# Editing a minibinder against a bacterial glycosyl transferase

The binder covered a largely hydrophobic surface on a bacterial glycosyl transferase, where helices rich in leucine and phenylalanine lay beside a few strand and loop residues. The starting design was a minibinder of 72 residues. All structures here were computer models, and all effects on binding were predicted from them rather than measured.

Target sequence, possibly a single domain of the enzyme: MGKITFVPVGGLANRMRAVASAVTLAAKTDSELSVVWFQDWALNAPFGRLFKPVDRKIACLRDASRLDYALLDRPRSKNFHFPLLFQKLTFKSCLYERSITPLCNRHFDFERWAKEGGCVYMASYTAFQPYDYAWISRLFVPVEEIMEEVESRCRNFPDKMIGVHIRRTDNLASIRQSPIGLFYQKLDEEIKEDDKVGIYLATDSEEVKQVMKERYGDRIFSSGKQADRSSLEGIREGVADMYTLARTQKVYGSFQSSFSDMAAQIGGAPLEILKL

Starting binder: LDFTKEDLVRAMFENGYQGESREEMKRKFKKFMEEQGDSGEELRKHFKEFMHAYDSYMGGSSSSDDDLDSFF

This is the structural model for those sequences.
Amino acid sequence: MGKITFVPVGGLANRMRAVASAVTLAAKTDSELSVVWFQDWALNAPFGRLFKPVDRKIACLRDASRLDYALLDRPRSKNFHFPLLFQKLTFKSCLYERSITPLCNRHFDFERWAKEGGCVYMASYTAFQPYDYAWISRLFVPVEEIMEEVESRCRNFPDKMIGVHIRRTDNLASIRQSPIGLFYQKLDEEIKEDDKVGIYLATDSEEVKQVMKERYGDRIFSSGKQADRSSLEGIREGVADMYTLARTQKVYGSFQSSFSDMAAQIGGAPLEILKL
Amino acid sequence: LDFTKEDLVRAMFENGYQGESREEMKRKFKKFMEEQGDSGEELRKHFKEFMHAYDSYMGGSSSSDDDLDSFF
Repeated sequence: MGKITFVPVGGLANRMRAVASAVTLAAKTDSELSVVWFQDWALNAPFGRLFKPVDRKIACLRDASRLDYALLDRPRSKNFHFPLLFQKLTFKSCLYERSITPLCNRHFDFERWAKEGGCVYMASYTAFQPYDYAWISRLFVPVEEIMEEVESRCRNFPDKMIGVHIRRTDNLASIRQSPIGLFYQKLDEEIKEDDKVGIYLATDSEEVKQVMKERYGDRIFSSGKQADRSSLEGIREGVADMYTLARTQKVYGSFQSSFSDMAAQIGGAPLEILKL
Repeated sequence: LDFTKEDLVRAMFENGYQGESREEMKRKFKKFMEEQGDSGEELRKHFKEFMHAYDSYMGGSSSSDDDLDSFF
């Protein structure tokens, strides 16, 4: 019986798909999986404030303890040598987040690596191998307070809802490759097909909220709160937005948006990335 | 955040450390220190403290400091 210690990194959606990849790896290698959830600048919230506990038959997922921050956090400039020494002593092999994309590009055999290692460590900011989308609904069940908010947002939805996710702050690629005009074109087409259609808008931009409200009026449903990764409330708002988007029948997302991709996976709806 | 070398060894096994021969552990520790470029007196002190904790956890007799010095 092998053991995998896994550290997801990055924003919410990146971590969710990274964990689903790790669960798939553990299942395929008959390994015990331990997931350590760190709070950091990329996502400053404990797992337990966002989601219900993970079924221990799938994985032992825990919020990082003070000891975990000293020993199991990924090595980086702020924590120099100490976690690296512990990990080099403890694990047969370690893969760190910076190496994951190059390894994927070379078609690295993660399953063979984990089987031969027996006791391994991996940090990843992305899905490093395919996973069954059904894992997402089993792993990530929002806490009751968040789901009550999602249900409240959905209460007044018309029969057909289109989800729109537009990220503008801290994502230059999305700003440059997914101008709002692409969304206008698709939403105008959707309204032509069904003049009763509603639009759920998830965005971090007050400007986008304003222009969308001016153009589409009462068709726009959106939260009055801002999602952000630096505060617990902002991150909980992000979870609510994601799961509300998941209730729509089609999702239009921005270039390189893992958030909209995750929402579509959760809801089982089509996703179309709008890019130049 | 302070913790003892005994806490470190316990954490290794709690995180799935499979165990190795004592000599393999010594070689691994020495190799790590060489890769970091650190071989001074302070690193030797940390190595001795670690090996005493490791030997105690494994249920063996602790090596003397003189034995551990000779390894270097």

Initially, Leu8, Ala11 and Met12 in the binder's first helix gathered around target Phe86. Its second helix lay against target Leu84, Leu85, Lys88 and Leu89. Each candidate was compared with the parent sequence, meaning the best design up to that point.

## Candidate 1: Phe32Thr and Gln36Leu

Phe32Thr and Gln36Leu, both in the binder's second helix, were expected to enhance affinity greatly. Phe32 had touched target Leu84, Leu85 and Lys88, and the smaller threonine gave up Leu84. Gln36 had only grazed target Leu84, whereas leucine settled against both it and Leu85.

Moving hydrophobic bulk one turn along the helix may have fitted these leucines better, although neither edit was tested alone. Both were carried forward.

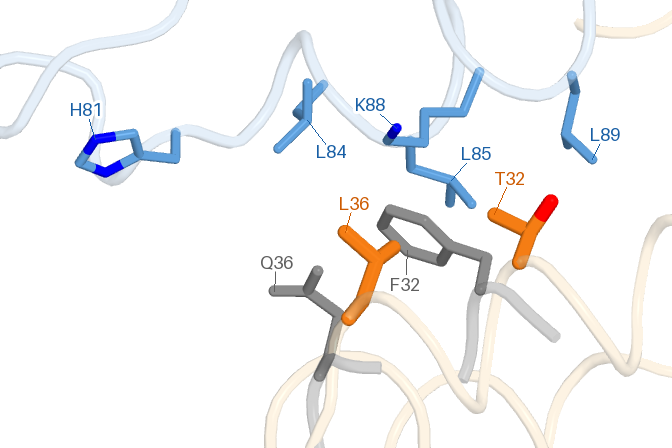
Phe32Thr and Gln36Leu near target Leu84, Leu85 and Lys88, with old side chains in gray, new ones in orange and target residues in blue. Throughout, dashed lines are the polar contacts of just the one model drawn; some don't hold up in repeat predictions, and the text doesn't count them.

## Candidate 2: Met12Phe, Asn15Phe, Lys28Leu and Thr32Phe

The candidate combining Met12Phe, Asn15Phe, Lys28Leu and Thr32Phe ranked far lower and was set aside. In the parent sequence, Met12 had rested against target Phe86, Leu89 and Thr90, and Asn15 against target Leu72 and Phe91. On the second helix, Lys28 had hydrogen-bonded to the backbone of target Leu89, while Thr32 met target Leu85 and Lys88.

The edited binder could not be placed reliably, so its contacts were unknown. Crowding by the added rings was one possible cause.

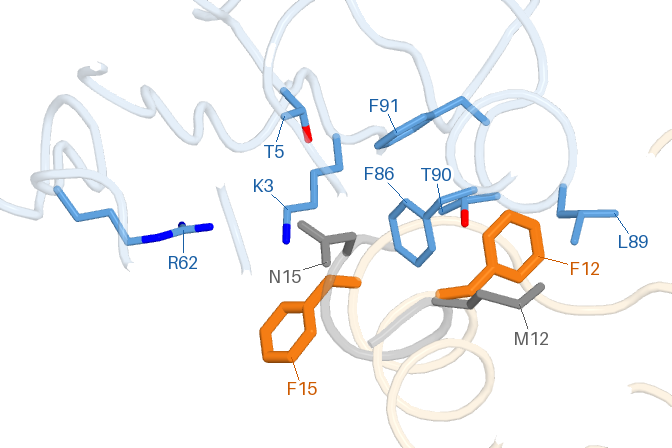
Asn15Phe and Met12Phe, overlaid on the parent's pose, near target Phe86, Leu89, Thr90 and Phe91.

## Candidate 3: Phe3Leu, Met12Phe, Asn15Phe and Gly40Asp

With Phe3Leu, Met12Phe, Asn15Phe and Gly40Asp, the design was predicted to bind much worse. The same first-helix phenylalanines now came with two loop edits: binder Phe3 had touched target Leu67, while Gly40 had no lasting partner. No dependable arrangement emerged to separate their effects, and the parent sequence stayed.

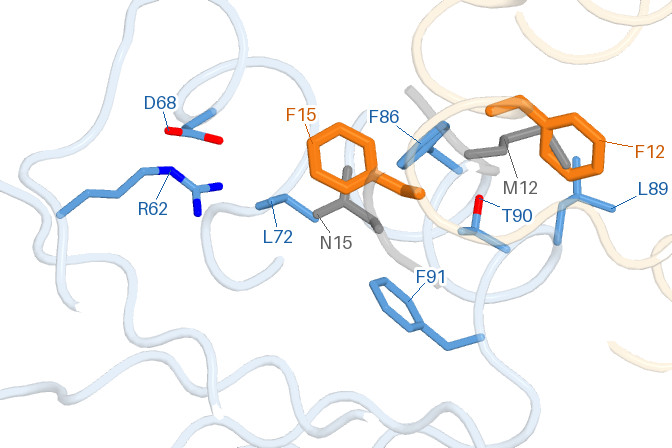
Asn15Phe and Met12Phe with target Leu72, Phe86, Leu89 and Phe91.

## Candidate 4: Met12Asn

Met12Asn alone had a strongly negative predicted effect and was dropped. Methionine had laid a flexible, nonpolar chain against target Phe86, Leu89 and Thr90. With asparagine, the binder's position became uncertain. The shorter, polar side chain probably could neither fill that space nor repay the cost of shedding water.

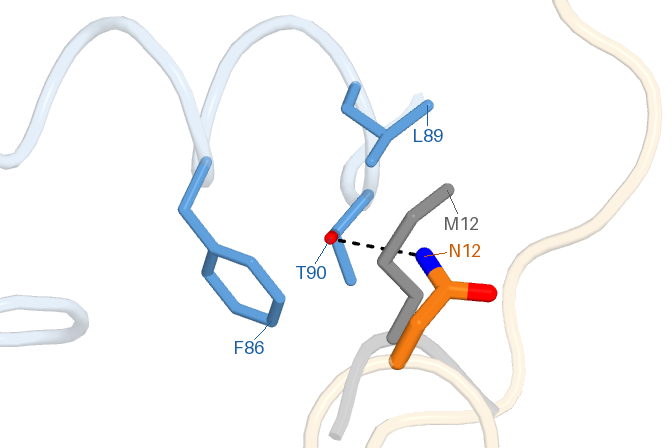
Met12Asn beside target Phe86, Leu89 and Thr90.

## Candidate 5: Asn15Phe

On its own, Asn15Phe in the first helix was expected to reduce affinity. The ring retained asparagine's contacts with target Leu72 and Phe91 and added Leu71 and Phe86. Elsewhere, however, binder Leu8 lost target Phe86, binder Glu35 lost its salt bridge to target Lys88, and the hydrogen bond from binder Lys28 moved to the backbone of target Lys88.

The larger residue may have gained its contacts at its neighbors' expense. The parent sequence kept Asn15.

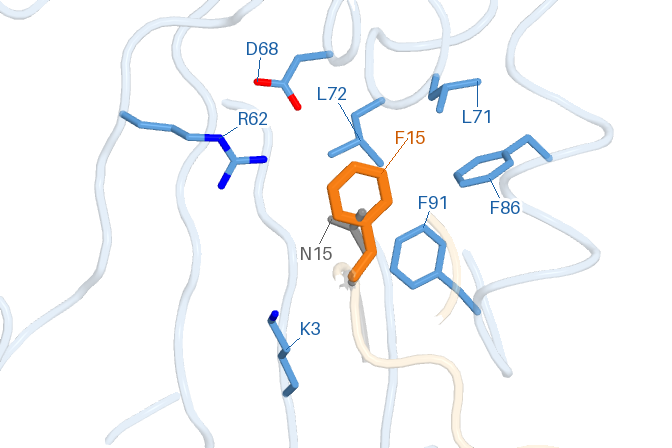
Asn15Phe among target Leu71, Leu72, Phe86 and Phe91.

## Candidate 6: Met12Phe, Asn15Phe, Lys28Leu and Lys45Glu

Together, Met12Phe, Asn15Phe, Lys28Leu and Lys45Glu were expected to make a far weaker binder. Lys45, in the binder's third helix, had made no regular target contact. The other edits replaced residues facing target Phe86 and Phe91 and removed the amine that could bond to the backbone of target Leu89. Those changes seemed likelier causes, but there was no trustworthy complex to inspect. None was retained.

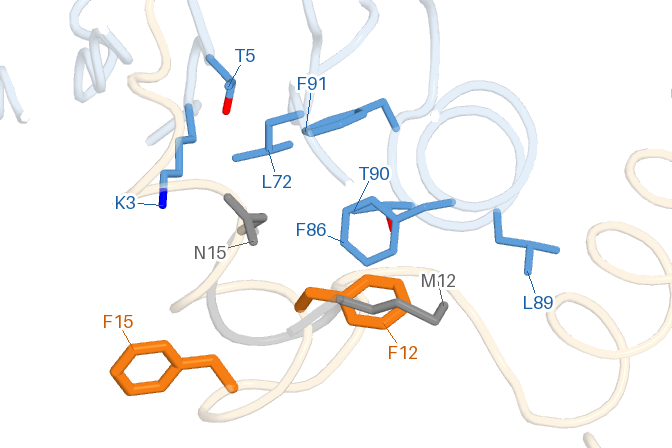
Asn15Phe and Met12Phe, superimposed on the parent's pose, with target Leu72, Phe86, Thr90 and Phe91.

## Candidate 7: Lys28His and Glu35Met

Lys28His and Glu35Met, in the second helix, left predicted affinity essentially unchanged. Histidine still leaned on target Leu89, but hydrogen-bonded to the backbone of target Lys88 instead. Methionine replaced glutamate's salt bridge to target Lys88 with packing against the same residue.

Lysine offers a hydrocarbon stem as well as a charged tip, so these exchanges may have been roughly even. The parent sequence remained in place.

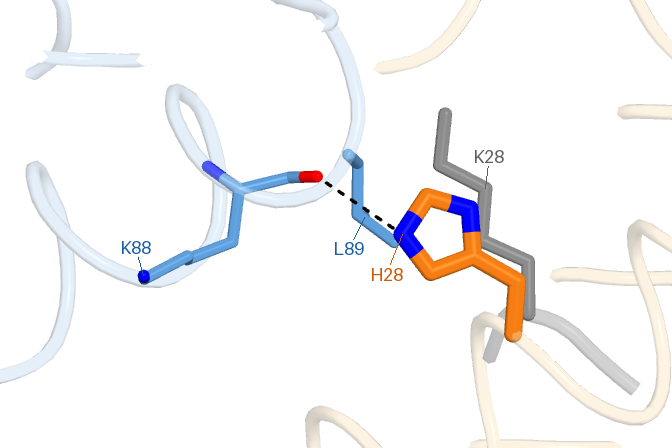
Lys28His next to target Lys88 and Leu89.

## Candidate 8: Phe3Trp, Ala11Val, Met12Leu and Tyr17Glu

The predicted effect of Phe3Trp, Ala11Val, Met12Leu and Tyr17Glu was strongly negative. In and around the binder's first helix, Phe3 had met target Leu67, Ala11 and Met12 had shared target Phe86, and Tyr17 had covered target Thr90.

The new contacts could not be established. Branched side chains may have fitted poorly around target Phe86, or the larger ring or new charge may have interfered. All four edits were discarded.

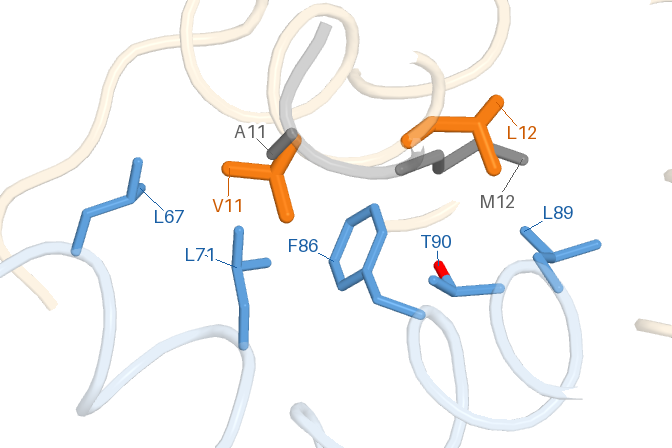
Met12Leu and Ala11Val with target Leu71, Phe86, Leu89 and Thr90.

## Candidate 9: Glu14His and Tyr17His

Introducing Glu14His and Tyr17His made the design rank much lower, and neither was kept. Glu14, in the binder's first helix, had formed a backbone hydrogen bond with target Lys3, and Tyr17 in the following loop had lain against target Thr90. No convincing binding geometry remained. Histidine's smaller, more polar ring may have been a poor substitute for tyrosine, though either edit could have been responsible.

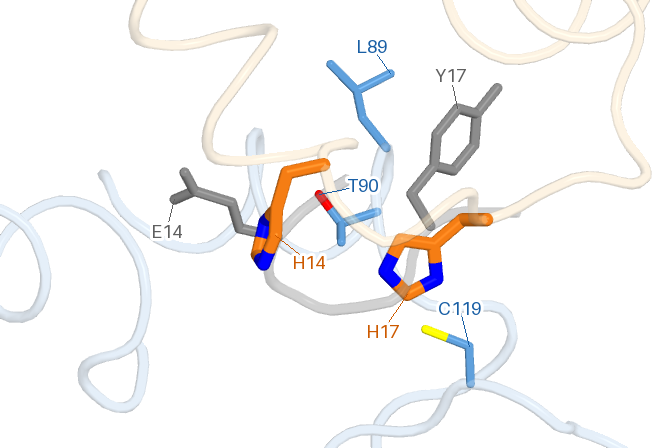
Tyr17His and Glu14His, laid over the parent's pose, with target Leu89, Thr90 and Cys119.

## Candidate 10: Leu1Lys and Phe50Val

The candidate carrying Leu1Lys and Phe50Val was predicted to bind worse. At the binder's tip, leucine had touched target Ala70, but lysine found no stable partner. In the third helix, Phe50 had reached target Leu89, which the shorter valine only brushed. Lost hydrophobic packing at either position could have explained the decline, and the parent sequence stood.

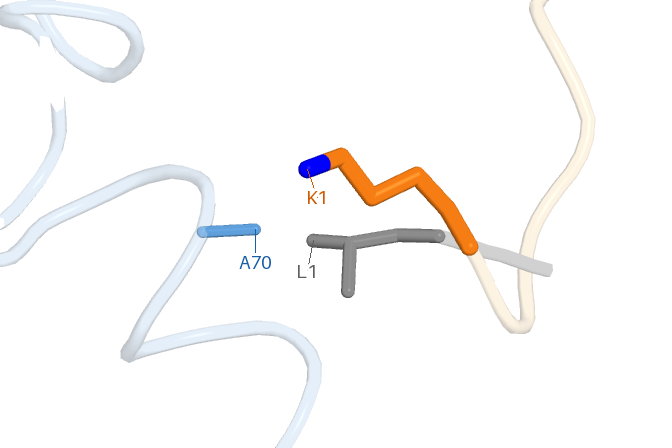
Leu1Lys near target Ala70.

## Candidate 11: Asp38Phe

Asp38Phe, in the loop after the second helix, was expected to yield a stronger binder. Neither side chain held a consistent target contact. Elsewhere, binder Met33 gained target Leu85 as binder Leu43 lost it, and binder Asn15 shifted from target Leu72 and Phe91 to Phe86. The contacts did not clearly explain the gain. Phe38 entered the parent sequence.

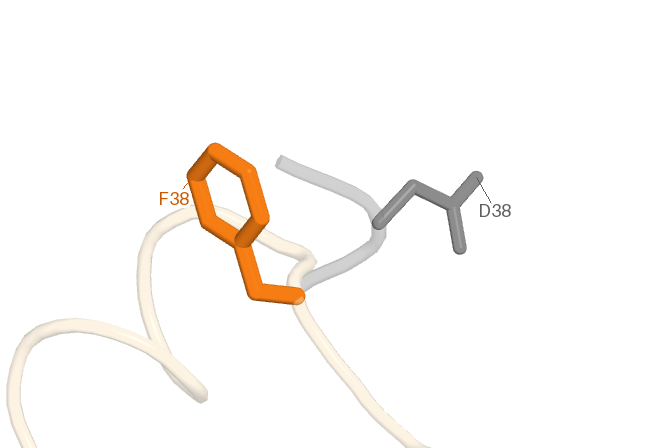
Asp38Phe, with the earlier binder laid onto the candidate's pose and no target residue close enough to draw.

## Candidate 12: Leu8Asn and Met12Phe

Pairing Leu8Asn with Met12Phe was expected to reduce affinity sharply. Both first-helix residues had contacted target Phe86, and Met12 had also touched target Leu89. The candidate had no reliable placement, but a polar amide and a rigid ring plausibly spoiled this nonpolar fit. The pair was not adopted.

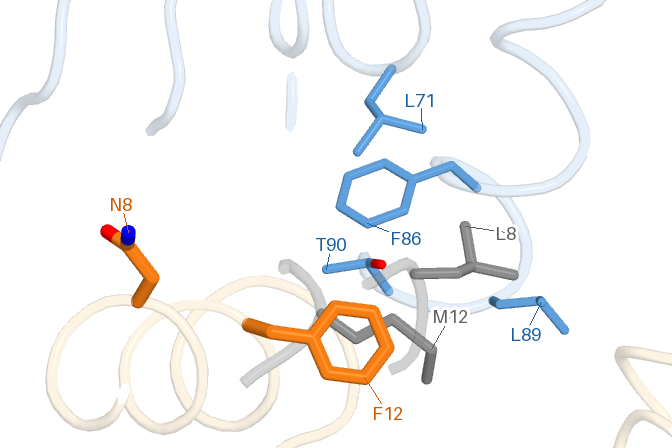
Met12Phe and Leu8Asn, overlaid on the parent's pose, near target Leu71, Phe86 and Leu89.

## Candidate 13: Ala11Val, Met12Gln, Lys28Gln and Phe29Leu

Ala11Val, Met12Gln, Lys28Gln and Phe29Leu together ranked far lower than the parent sequence, which was retained. Binder Ala11 and Met12 had faced target Phe86, while binder Met12, Lys28 and Phe29 had converged on target Leu89. The new interface was too uncertain to read. Glutamine approximates methionine's length but is polar, so it may have suited this patch poorly, although its effect was not isolated.

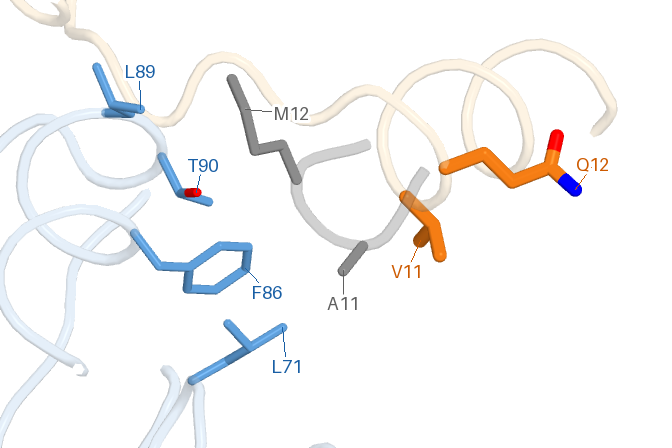
Met12Gln and Ala11Val, superimposed on the parent's pose, beside target Phe86, Leu89 and Thr90.

## Candidate 14: Lys5Trp, Leu8Phe, Met25Leu and Leu36Gln

For Lys5Trp, Leu8Phe, Met25Leu and Leu36Gln, the predicted effect was positive. In the first helix, Lys5 had lacked a steady partner, whereas tryptophan lay against target Phe82 and Leu85. Phe8 preserved leucine's contact with target Phe86 and extended to Leu71, Leu85 and Leu89, while binder Met12 lost target Leu89.

In the second helix, position 25 only skimmed target Leu89 before and after. The restored Gln36 traded leucine's contact with target Leu85 for His81 and Leu84, hydrogen-bonding to both the backbone and side chain of that histidine. Broader aromatic coverage and these polar bonds may both have helped. All four edits were carried forward.

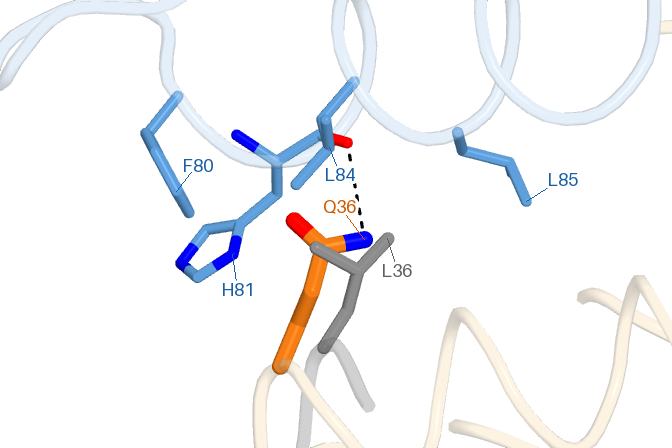
Leu36Gln with target Phe80, His81, Leu84 and Leu85.

## The resulting design

Candidate 14 was the best overall and ranked far higher than the start, with a confidently modelled interface. Its net edits were Lys5Trp, Leu8Phe, Met25Leu, Phe32Thr and Asp38Phe. In this complex, binder Phe38 reached target His81.

Final binder: LDFTWEDFVRAMFENGYQGESREELKRKFKKTMEEQGFSGEELRKHFKEFMHAYDSYMGGSSSSDDDLDSFF

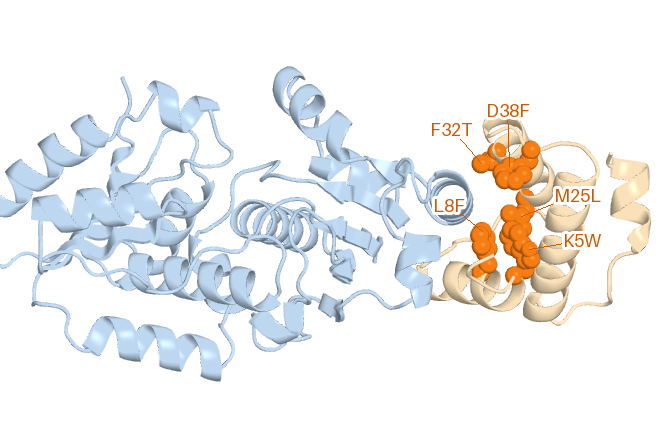
The whole final complex, with the target in pale blue, the binder in pale orange and side chains that differ from the start as orange spheres.

## What this target wanted from a binder

The predictions favored hydrophobic coverage of target Leu71, Phe82, Leu85, Phe86 and Leu89. The best binder supplied it with aromatic residues at positions 3, 5, 8, 29 and 50, a small Ala11 and a flexible Met12. Around these sat binder Tyr17, a compact Thr32 and Phe38, the only edit predicted to help on its own. Hydrogen bonds ran from binder Glu14, Lys28 and Gln36 to target Lys3, Lys88 and His81, respectively, though leucine at position 36 also featured in an improved candidate.

The predictions argued against asparagine at binder position 12, phenylalanine at position 15, and giving up the packing of positions 1 and 50 together. Every candidate that replaced Met12 ranked far lower, even with another hydrophobic residue, although most carried further edits. Overall, they favored keeping that methionine against target Phe86 and extending the nonpolar surface toward target Phe82 and Leu85.